# A nanobody against phosphoribosyl-AMP cyclohydrolase

Target, a bacterial phosphoribosyl-AMP cyclohydrolase: MTLDFAKGNGLIPAIVQDADNGEVLMLGYMNEESLKKTLETGLATYWSRSRQELWCKGETSGHFQHVQEIRYDCDEDTLLVKVHQDGAACHTGHRSCFYRVLEEMEWKN

Starting nanobody: QLQLVESGGGLVQAGGSMRLSCAASRRVYNFEIGWHRQAPGKQRELVAKINSRGTDYADSVKGRFTISRDNTKNTVYLQMNSLKVEDTAVYYCAADVSIFGLEYWGQGTQVTVSS

Predicted complex (target, then binder):
Amino acid sequence: MTLDFAKGNGLIPAIVQDADNGEVLMLGYMNEESLKKTLETGLATYWSRSRQELWCKGETSGHFQHVQEIRYDCDEDTLLVKVHQDGAACHTGHRSCFYRVLEEMEWKN
Amino acid sequence: QLQLVESGGGLVQAGGSMRLSCAASRRVYNFEIGWHRQAPGKQRELVAKINSRGTDYADSVKGRFTISRDNTKNTVYLQMNSLKVEDTAVYYCAADVSIFGLEYWGQGTQVTVSS
């Protein structure tokens, strides 16, 4: 396999992009199992580090990510996953998880 | 699951042309797509394949057959020109990602070339 899962201790970051307009929607993580599942189903499936389990985006919300194309970078350690995104990618209801501008960032207490 | 459906087969006279279509149930960009054929009493053989790096053809069809894809329609085509009687076979579309052992096949379409 050309992808470098070992570098990330079995995980590879996946940049998720709207295939229609190019907007970056979120960052997720995949292991080999979740990537295989993604290819099998055509629905973006991630590995949840906090829950230690597969997570298919949209199973609860209905906001599935229909995979159109997967590319990997020159170091073979990062994925670009182009999707048709149903509804909002972010649990907050925003289309993209990257809706906050740094100058508006607040420190957590 | 990925589903593949072939169409476009039938009867054609030698020297004629025919285009086969393989309709996929979703995007197959990350799959290697191939056309295979099986003539009566013979083993199934690869005819043409297409992936992100390009196309490749069996020697017996080079210059006569062209594989292409239309990603907007999730369809892969096999344009067959200068058909010969020996091209008579059932033609199958297949999609695979070999590193994960993922492989999907259509049901096949009959091509018959008459003299």
């Amino acid at each position: 396999m050309t992808l470098d899962f070992a570098k990330g201790n079995g995980l590879i970051p996946a940049i998720v992009q709207d295939a229609d307009n190019g907007e970056v929607l979120m960052l997720g993580y995949m292991n080999e199992e979740s990537l295989k599942k993604t290819l099998e189903t055509g629905l973006a499936t991630y590995w949840s580090r906090s829950r230690q389990e597969l997570w298919c985006k949209g199973e609860t919300s209905g906001h599935f990510q229909h995979v159109q194309e997967i590319r990997y970078d020159c170091d073979e350690d990062t994925l670009l996953v182009k999707v048709h995104q149903d509804g909002a990618a972010c649990h907050t209801g925003h289309r993209s998880c990257f809706y906050r501008v740094l100058e508006e960032m607040e420190w957590k207490n | 699951q990925l589903q593949l459906v072939e169409s476009g087969g039938g009867l054609v006279q030698a020297g004629g042309s025919m285009r086969l279509s393989c309709a996929a149930s979703r995007r197959v960009y990350n799959f290697e797509i191939g056309w295979h054929r099986q003539a009566p009493g013979k083993q199934r053989e690869l005819v043409a394949k297409i992936n992100s790096r390009g196309t490749d053809y069996a020697d017996s069809v080079k210059g006569r057959f062209t594989i292409s894809r239309d990603n907007t329609k999730n369809t892969v085509y096999l344009q067959m020109n200068s058909l010969k009687v020996e091209d008579t076979a059932v033609y199958y579309c297949a999609a695979d990602v070999s590193i994960f052992g993922l492989e999907y096949w259509g049901q096949g379409t009959q091509v018959t070339v008459s003299s």

The site on the target comprises helical residues E32, L35, K36 and T38 to T41, strand residues V67 to I70, and loop residues M1 and G42. The nanobody meets it with CDR1 and CDR3. Numbering is sequential along each chain and follows no antibody scheme.

All structures here are predicted, and every binding outcome is computed from them rather than measured. Each variant makes substitutions in the current lead, the best nanobody so far.

## CDR3 by the helix, CDR1 by the strand

Problem: What does V97H in CDR3 do to the starting design?

Solution: V97H is predicted to be deleterious. Valine only grazes target L39, and with histidine the complex has no reliable modelled arrangement. A polar ring may be a poor neighbor for that leucine.

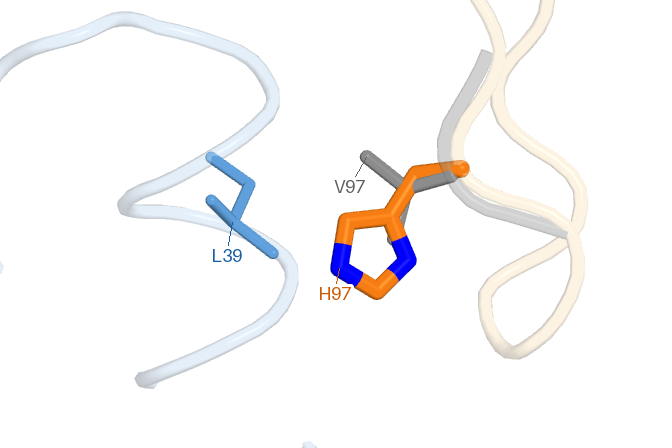
V97H beside target L39, with the old side chain gray, the new one orange and target residues blue. Only one of the repeated predictions is pictured each time, with dashes for its possible hydrogen bonds; the text follows the consensus of the predictions, so the two can differ.

Problem: How does N30S in CDR1 fare?

Solution: Predicted binding is weaker with N30S. Asparagine rests against target I70 and hydrogen-bonds to its backbone. The variant's placement is uncertain, but serine may be too short to make that bond.

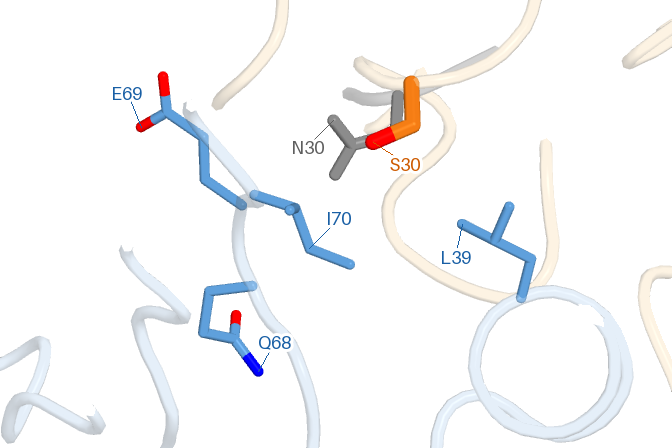
N30S with target L39, Q68, E69 and I70.

Problem: What is the effect of V97F?

Solution: V97F is computed to be favorable and joins the current lead. Phenylalanine packs against target L39, which valine scarcely reaches. Since histidine scores below valine here, the gain probably needs nonpolar character as well as size.

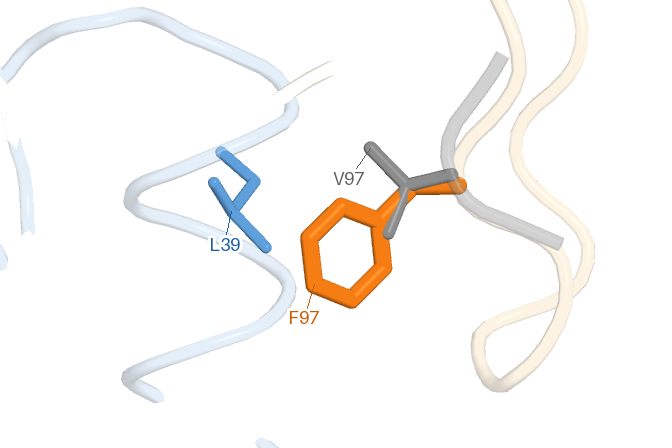
V97F beside target L39.

## CDR1 and the target backbone

Problem: What follows from R26N?

Solution: R26N scores far below the current lead. Arginine hydrogen-bonds to the backbone of target L39 and E40 and lies against G42. Helix ends often expose carbonyl groups, and asparagine may lack the reach to meet them, although its own contacts cannot be assigned.

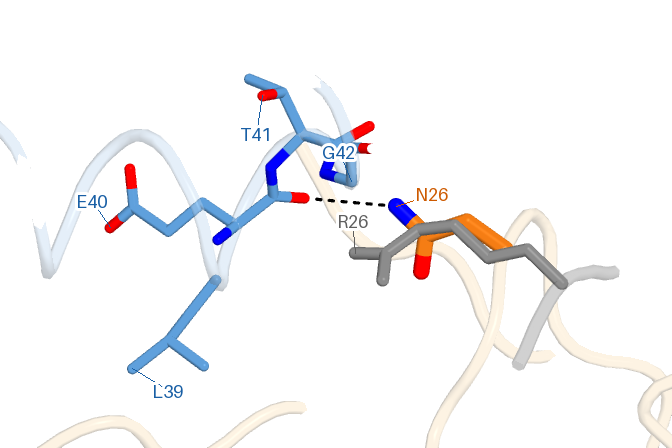
R26N with target L39, E40, T41 and G42.

Problem: How does N30E compare with the current lead?

Solution: Computed binding goes down sharply with N30E, and no dependable complex emerges. Glutamate is longer than asparagine, negatively charged and unable to donate a side-chain hydrogen bond. Any of these could upset the pairing with the backbone of target I70.

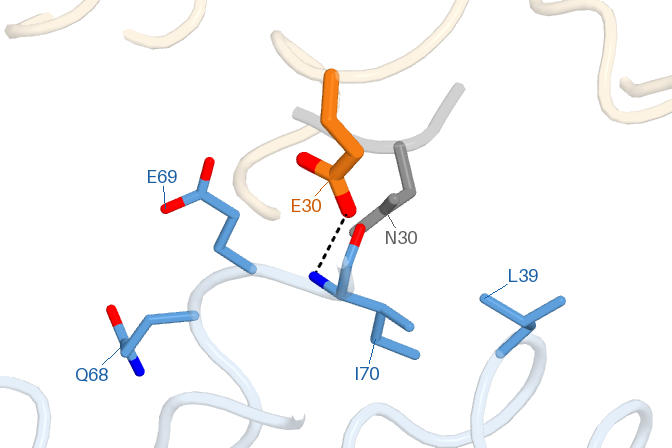
N30E with target L39, Q68, E69 and I70.

Problem: What about a nonpolar residue there, N30L?

Solution: N30L is predicted to be strongly deleterious. Leucine is close to asparagine in size, but its side chain cannot hydrogen-bond to target I70. The binding geometry is unresolved, yet the result suggests that filling the space is insufficient.

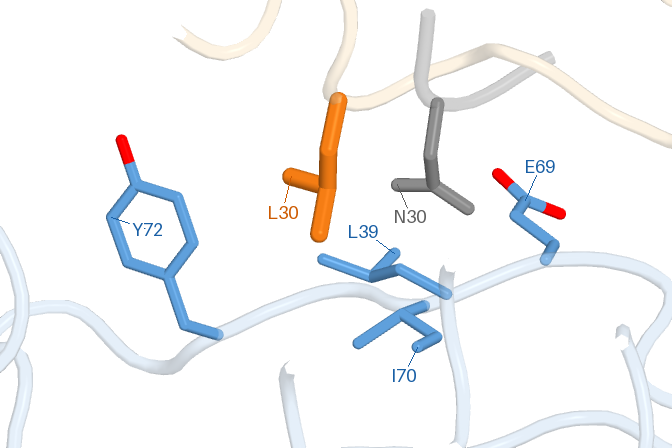
N30L with target L39, E69, I70 and Y72.

## The margins of the interface

Problem: What do E32S in the nanobody's CDR1 and D96T in its CDR3 do together?

Solution: The pair is predicted to be beneficial, and both substitutions are carried forward alongside F97. Neither position touches the target consistently, before or after, so contacts do not explain the gain. Removing two negative charges might alter electrostatics or loop shape, and neither substitution can be credited alone.

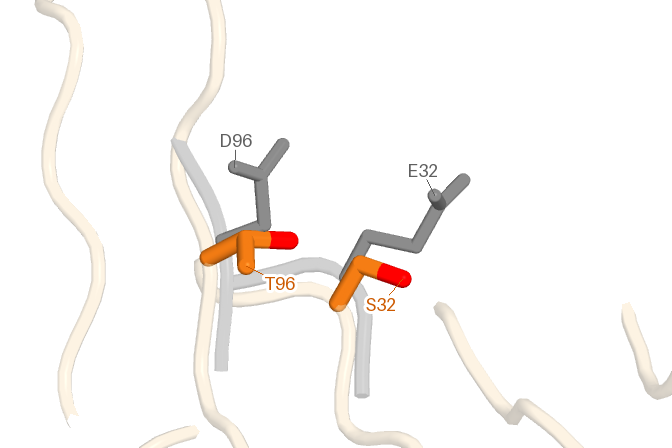
Nanobody substitutions E32S and D96T, with no target residue near enough to draw.

Problem: Where does Y104H in CDR3 rank?

Solution: Y104H scores below the current lead. Tyrosine and histidine each just brush target E40, so the contacts leave the loss unexplained. Y104 stays.

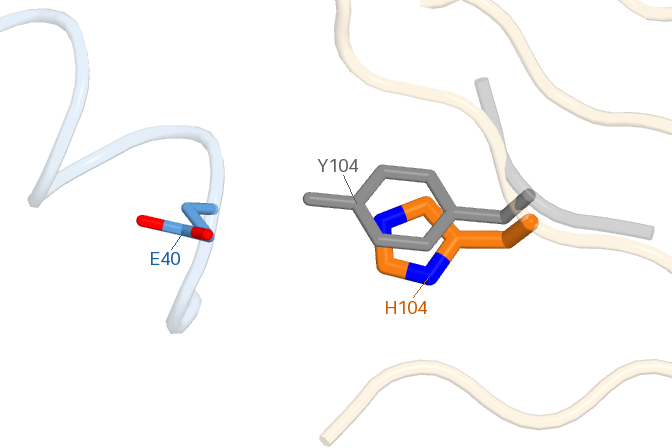
Y104H beside target E40.

## Both loops across the helix and its neighbors

Problem: What happens when R27N in CDR1 is combined with F97H in CDR3?

Solution: Predicted binding is much weaker. In the current lead, R27 lies along target Q68 and hydrogen-bonds to it, while F97 covers target L39. The variant cannot be placed with confidence. Both interactions may suffer, but the share due to R27N is unknown.

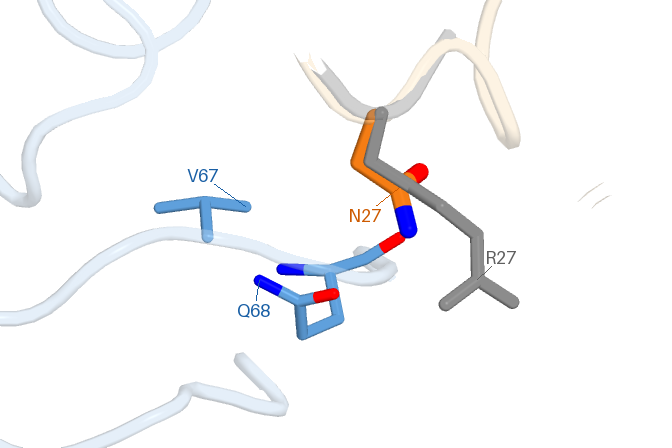
R27N near target V67 and Q68, with the variant overlaid on the earlier design's pose.

Problem: How does F100S in CDR3 affect the design?

Solution: F100S is computed to be highly unfavorable. Phenylalanine sits against target M1, L35, K36 and L39, a largely nonpolar patch if the lysine's carbon chain is included. The serine variant gives no trustworthy arrangement, plausibly because a small polar group leaves this patch uncovered.

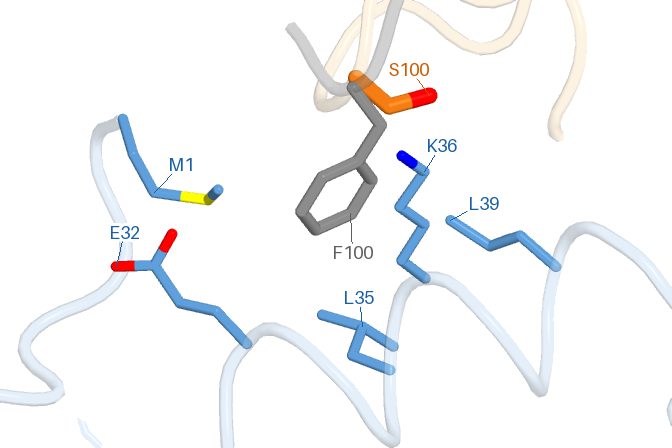
F100S superposed on the earlier design's pose, with target M1, E32, L35, K36 and L39.

Problem: What does R26Y do in CDR1?

Solution: R26Y is predicted to be neutral, and the current lead keeps arginine. Both residues hydrogen-bond to the backbone of target L39 and E40 and contact T41 and G42. Taken with R26N, this suggests that reach and hydrogen bonding matter more than positive charge.

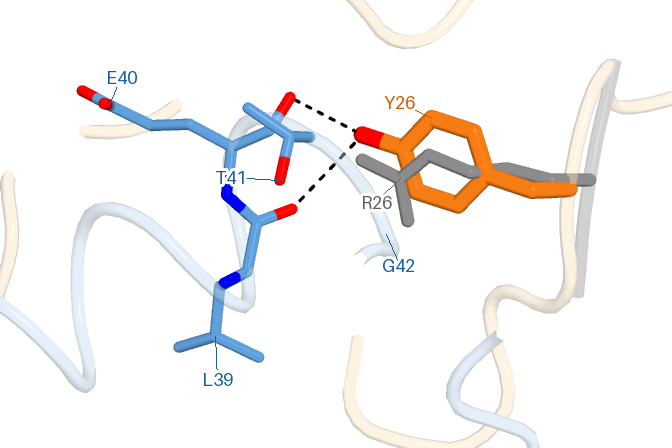
R26Y with target L39, E40, T41 and G42.

Problem: How does I99F in CDR3 compare?

Solution: I99F scores about level with the current lead and is not kept. The ring retains isoleucine's contact with target M1 and also reaches target E32. A nonpolar ring may gain little from touching a charged residue.

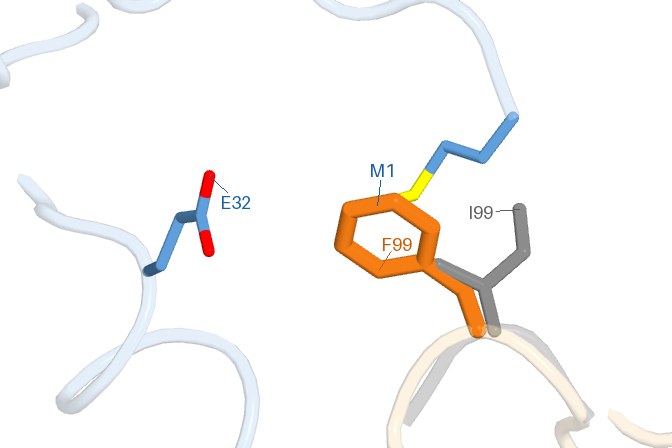
I99F with target M1 and E32.

Problem: What is the result of pairing N30D with I99Y?

Solution: Computed binding goes down steeply. D30 loses the hydrogen bond to the target's I70 backbone and only skims L39, E69 and I70. Nanobody R27 also loses its bond to target Q68. Y99 keeps the contact with target M1 and adds packing and a hydrogen bond with target E32.

The other position 30 variants make aspartate the likelier cause, as it lacks asparagine's donor group, but this pair does not separate the two substitutions.

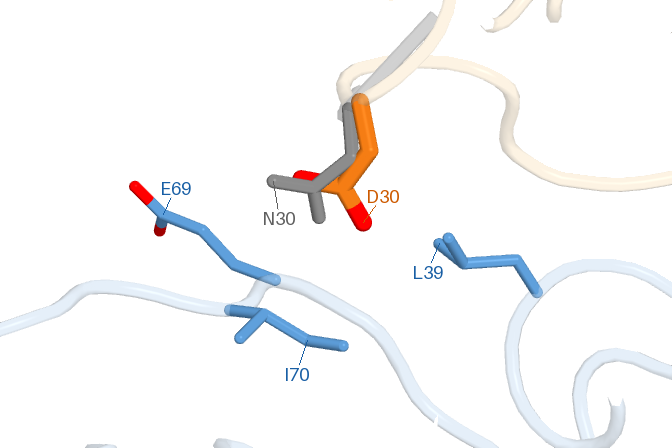
N30D with target L39, E69 and I70.

## CDR3 on the helix face

Problem: What comes of exchanging one ring for another with F100H?

Solution: F100H scores far below the current lead, and where the variant sits is unclear. Histidine is smaller and more polar than phenylalanine, so a ring alone appears insufficient for the patch formed by target M1, L35, K36 and L39.

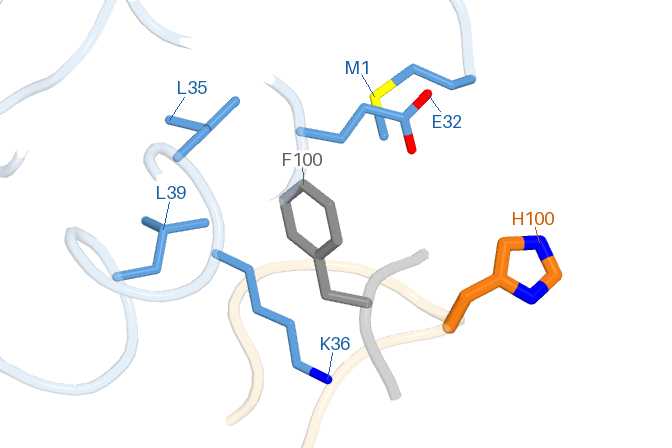
F100H laid over the earlier design's pose, with target M1, E32, L35, K36 and L39.

Problem: And what of the longer side chain in F100R?

Solution: F100R is predicted to be strongly deleterious, with no well-defined complex. Arginine would bring a positive charge to the target's leucines and K36. Together with serine and histidine, it points to a need for hydrophobic bulk at this position.

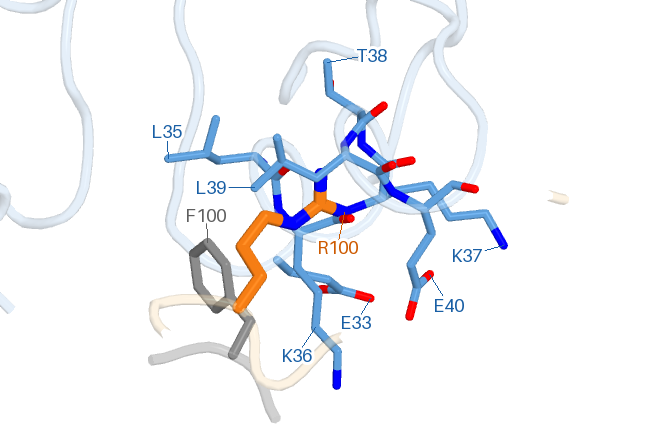
F100R overlaid on the earlier design's pose, with target E33 and L35 to E40.

Problem: How does L102F fare?

Solution: L102F is computed to be unfavorable. Leucine contacts target E40 in the current lead, whereas phenylalanine spreads over K36, L39 and E40. The wider contact does not account for the loss, though the ring might crowd neighboring CDR3 side chains.

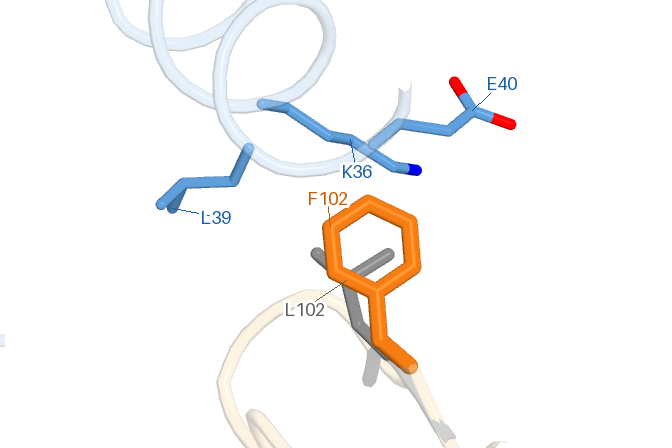
L102F with target K36, L39 and E40.

## CDR1 between helix and strand

Problem: What does removing a hydroxyl with Y29F do?

Solution: Predicted binding is stronger with Y29F, which enters the current lead. Tyrosine lies against target E69, while phenylalanine settles among target T38, L39, G42, V67, Q68 and I70. With no hydroxyl needing water or a bonding partner, the ring can probably tuck between helix and strand more easily.

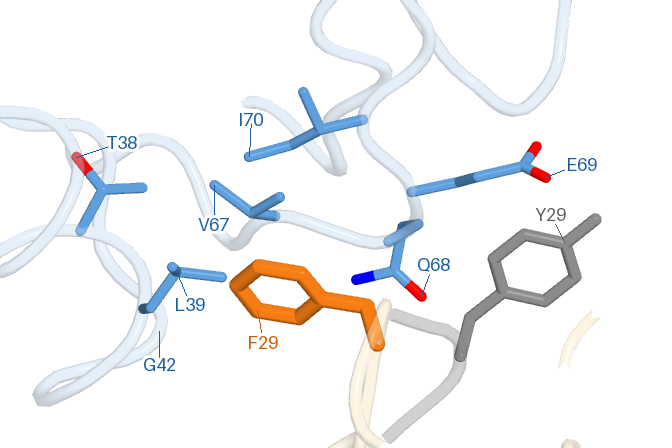
Y29F with target T38, L39, G42 and V67 to I70.

## The whole interface

The best design overall carries Y29F, E32S, D96T and V97F, and its predicted binding is far stronger than that of the start. Its interface is modelled with confidence and includes a contact between nanobody F31 and target L39.

Final nanobody: QLQLVESGGGLVQAGGSMRLSCAASRRVFNFSIGWHRQAPGKQRELVAKINSRGTDYADSVKGRFTISRDNTKNTVYLQMNSLKVEDTAVYYCAATFSIFGLEYWGQGTQVTVSS

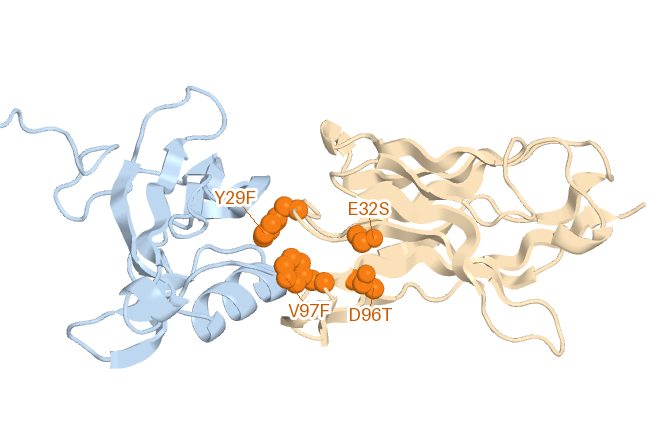
The final complex, with the target pale blue, the nanobody pale orange and side chains that differ from the start as orange spheres.

The predictions favor a binder that surrounds target L39 with nonpolar rings: F29 between helix and strand, F97 beside the leucine, and F100 on the patch extending to target M1, L35 and K36.

They also favor hydrogen bonds to the target backbone. Binder position 30 prefers asparagine, paired with target I70, over every alternative tried. Position 26 appears to need a long hydrogen-bonding side chain, arginine or tyrosine, at the helix end. R27 adds a bond to target Q68, although its value is never tested alone.

Elsewhere on the binder, position 99 accepts isoleucine or phenylalanine, and serine 32 with threonine 96 is preferred to the acidic pair. The predictions argue against polar or charged residues at 100, histidine at 97 or 104, asparagine at 26 and phenylalanine at 102, where touching more of the target still lowers computed binding.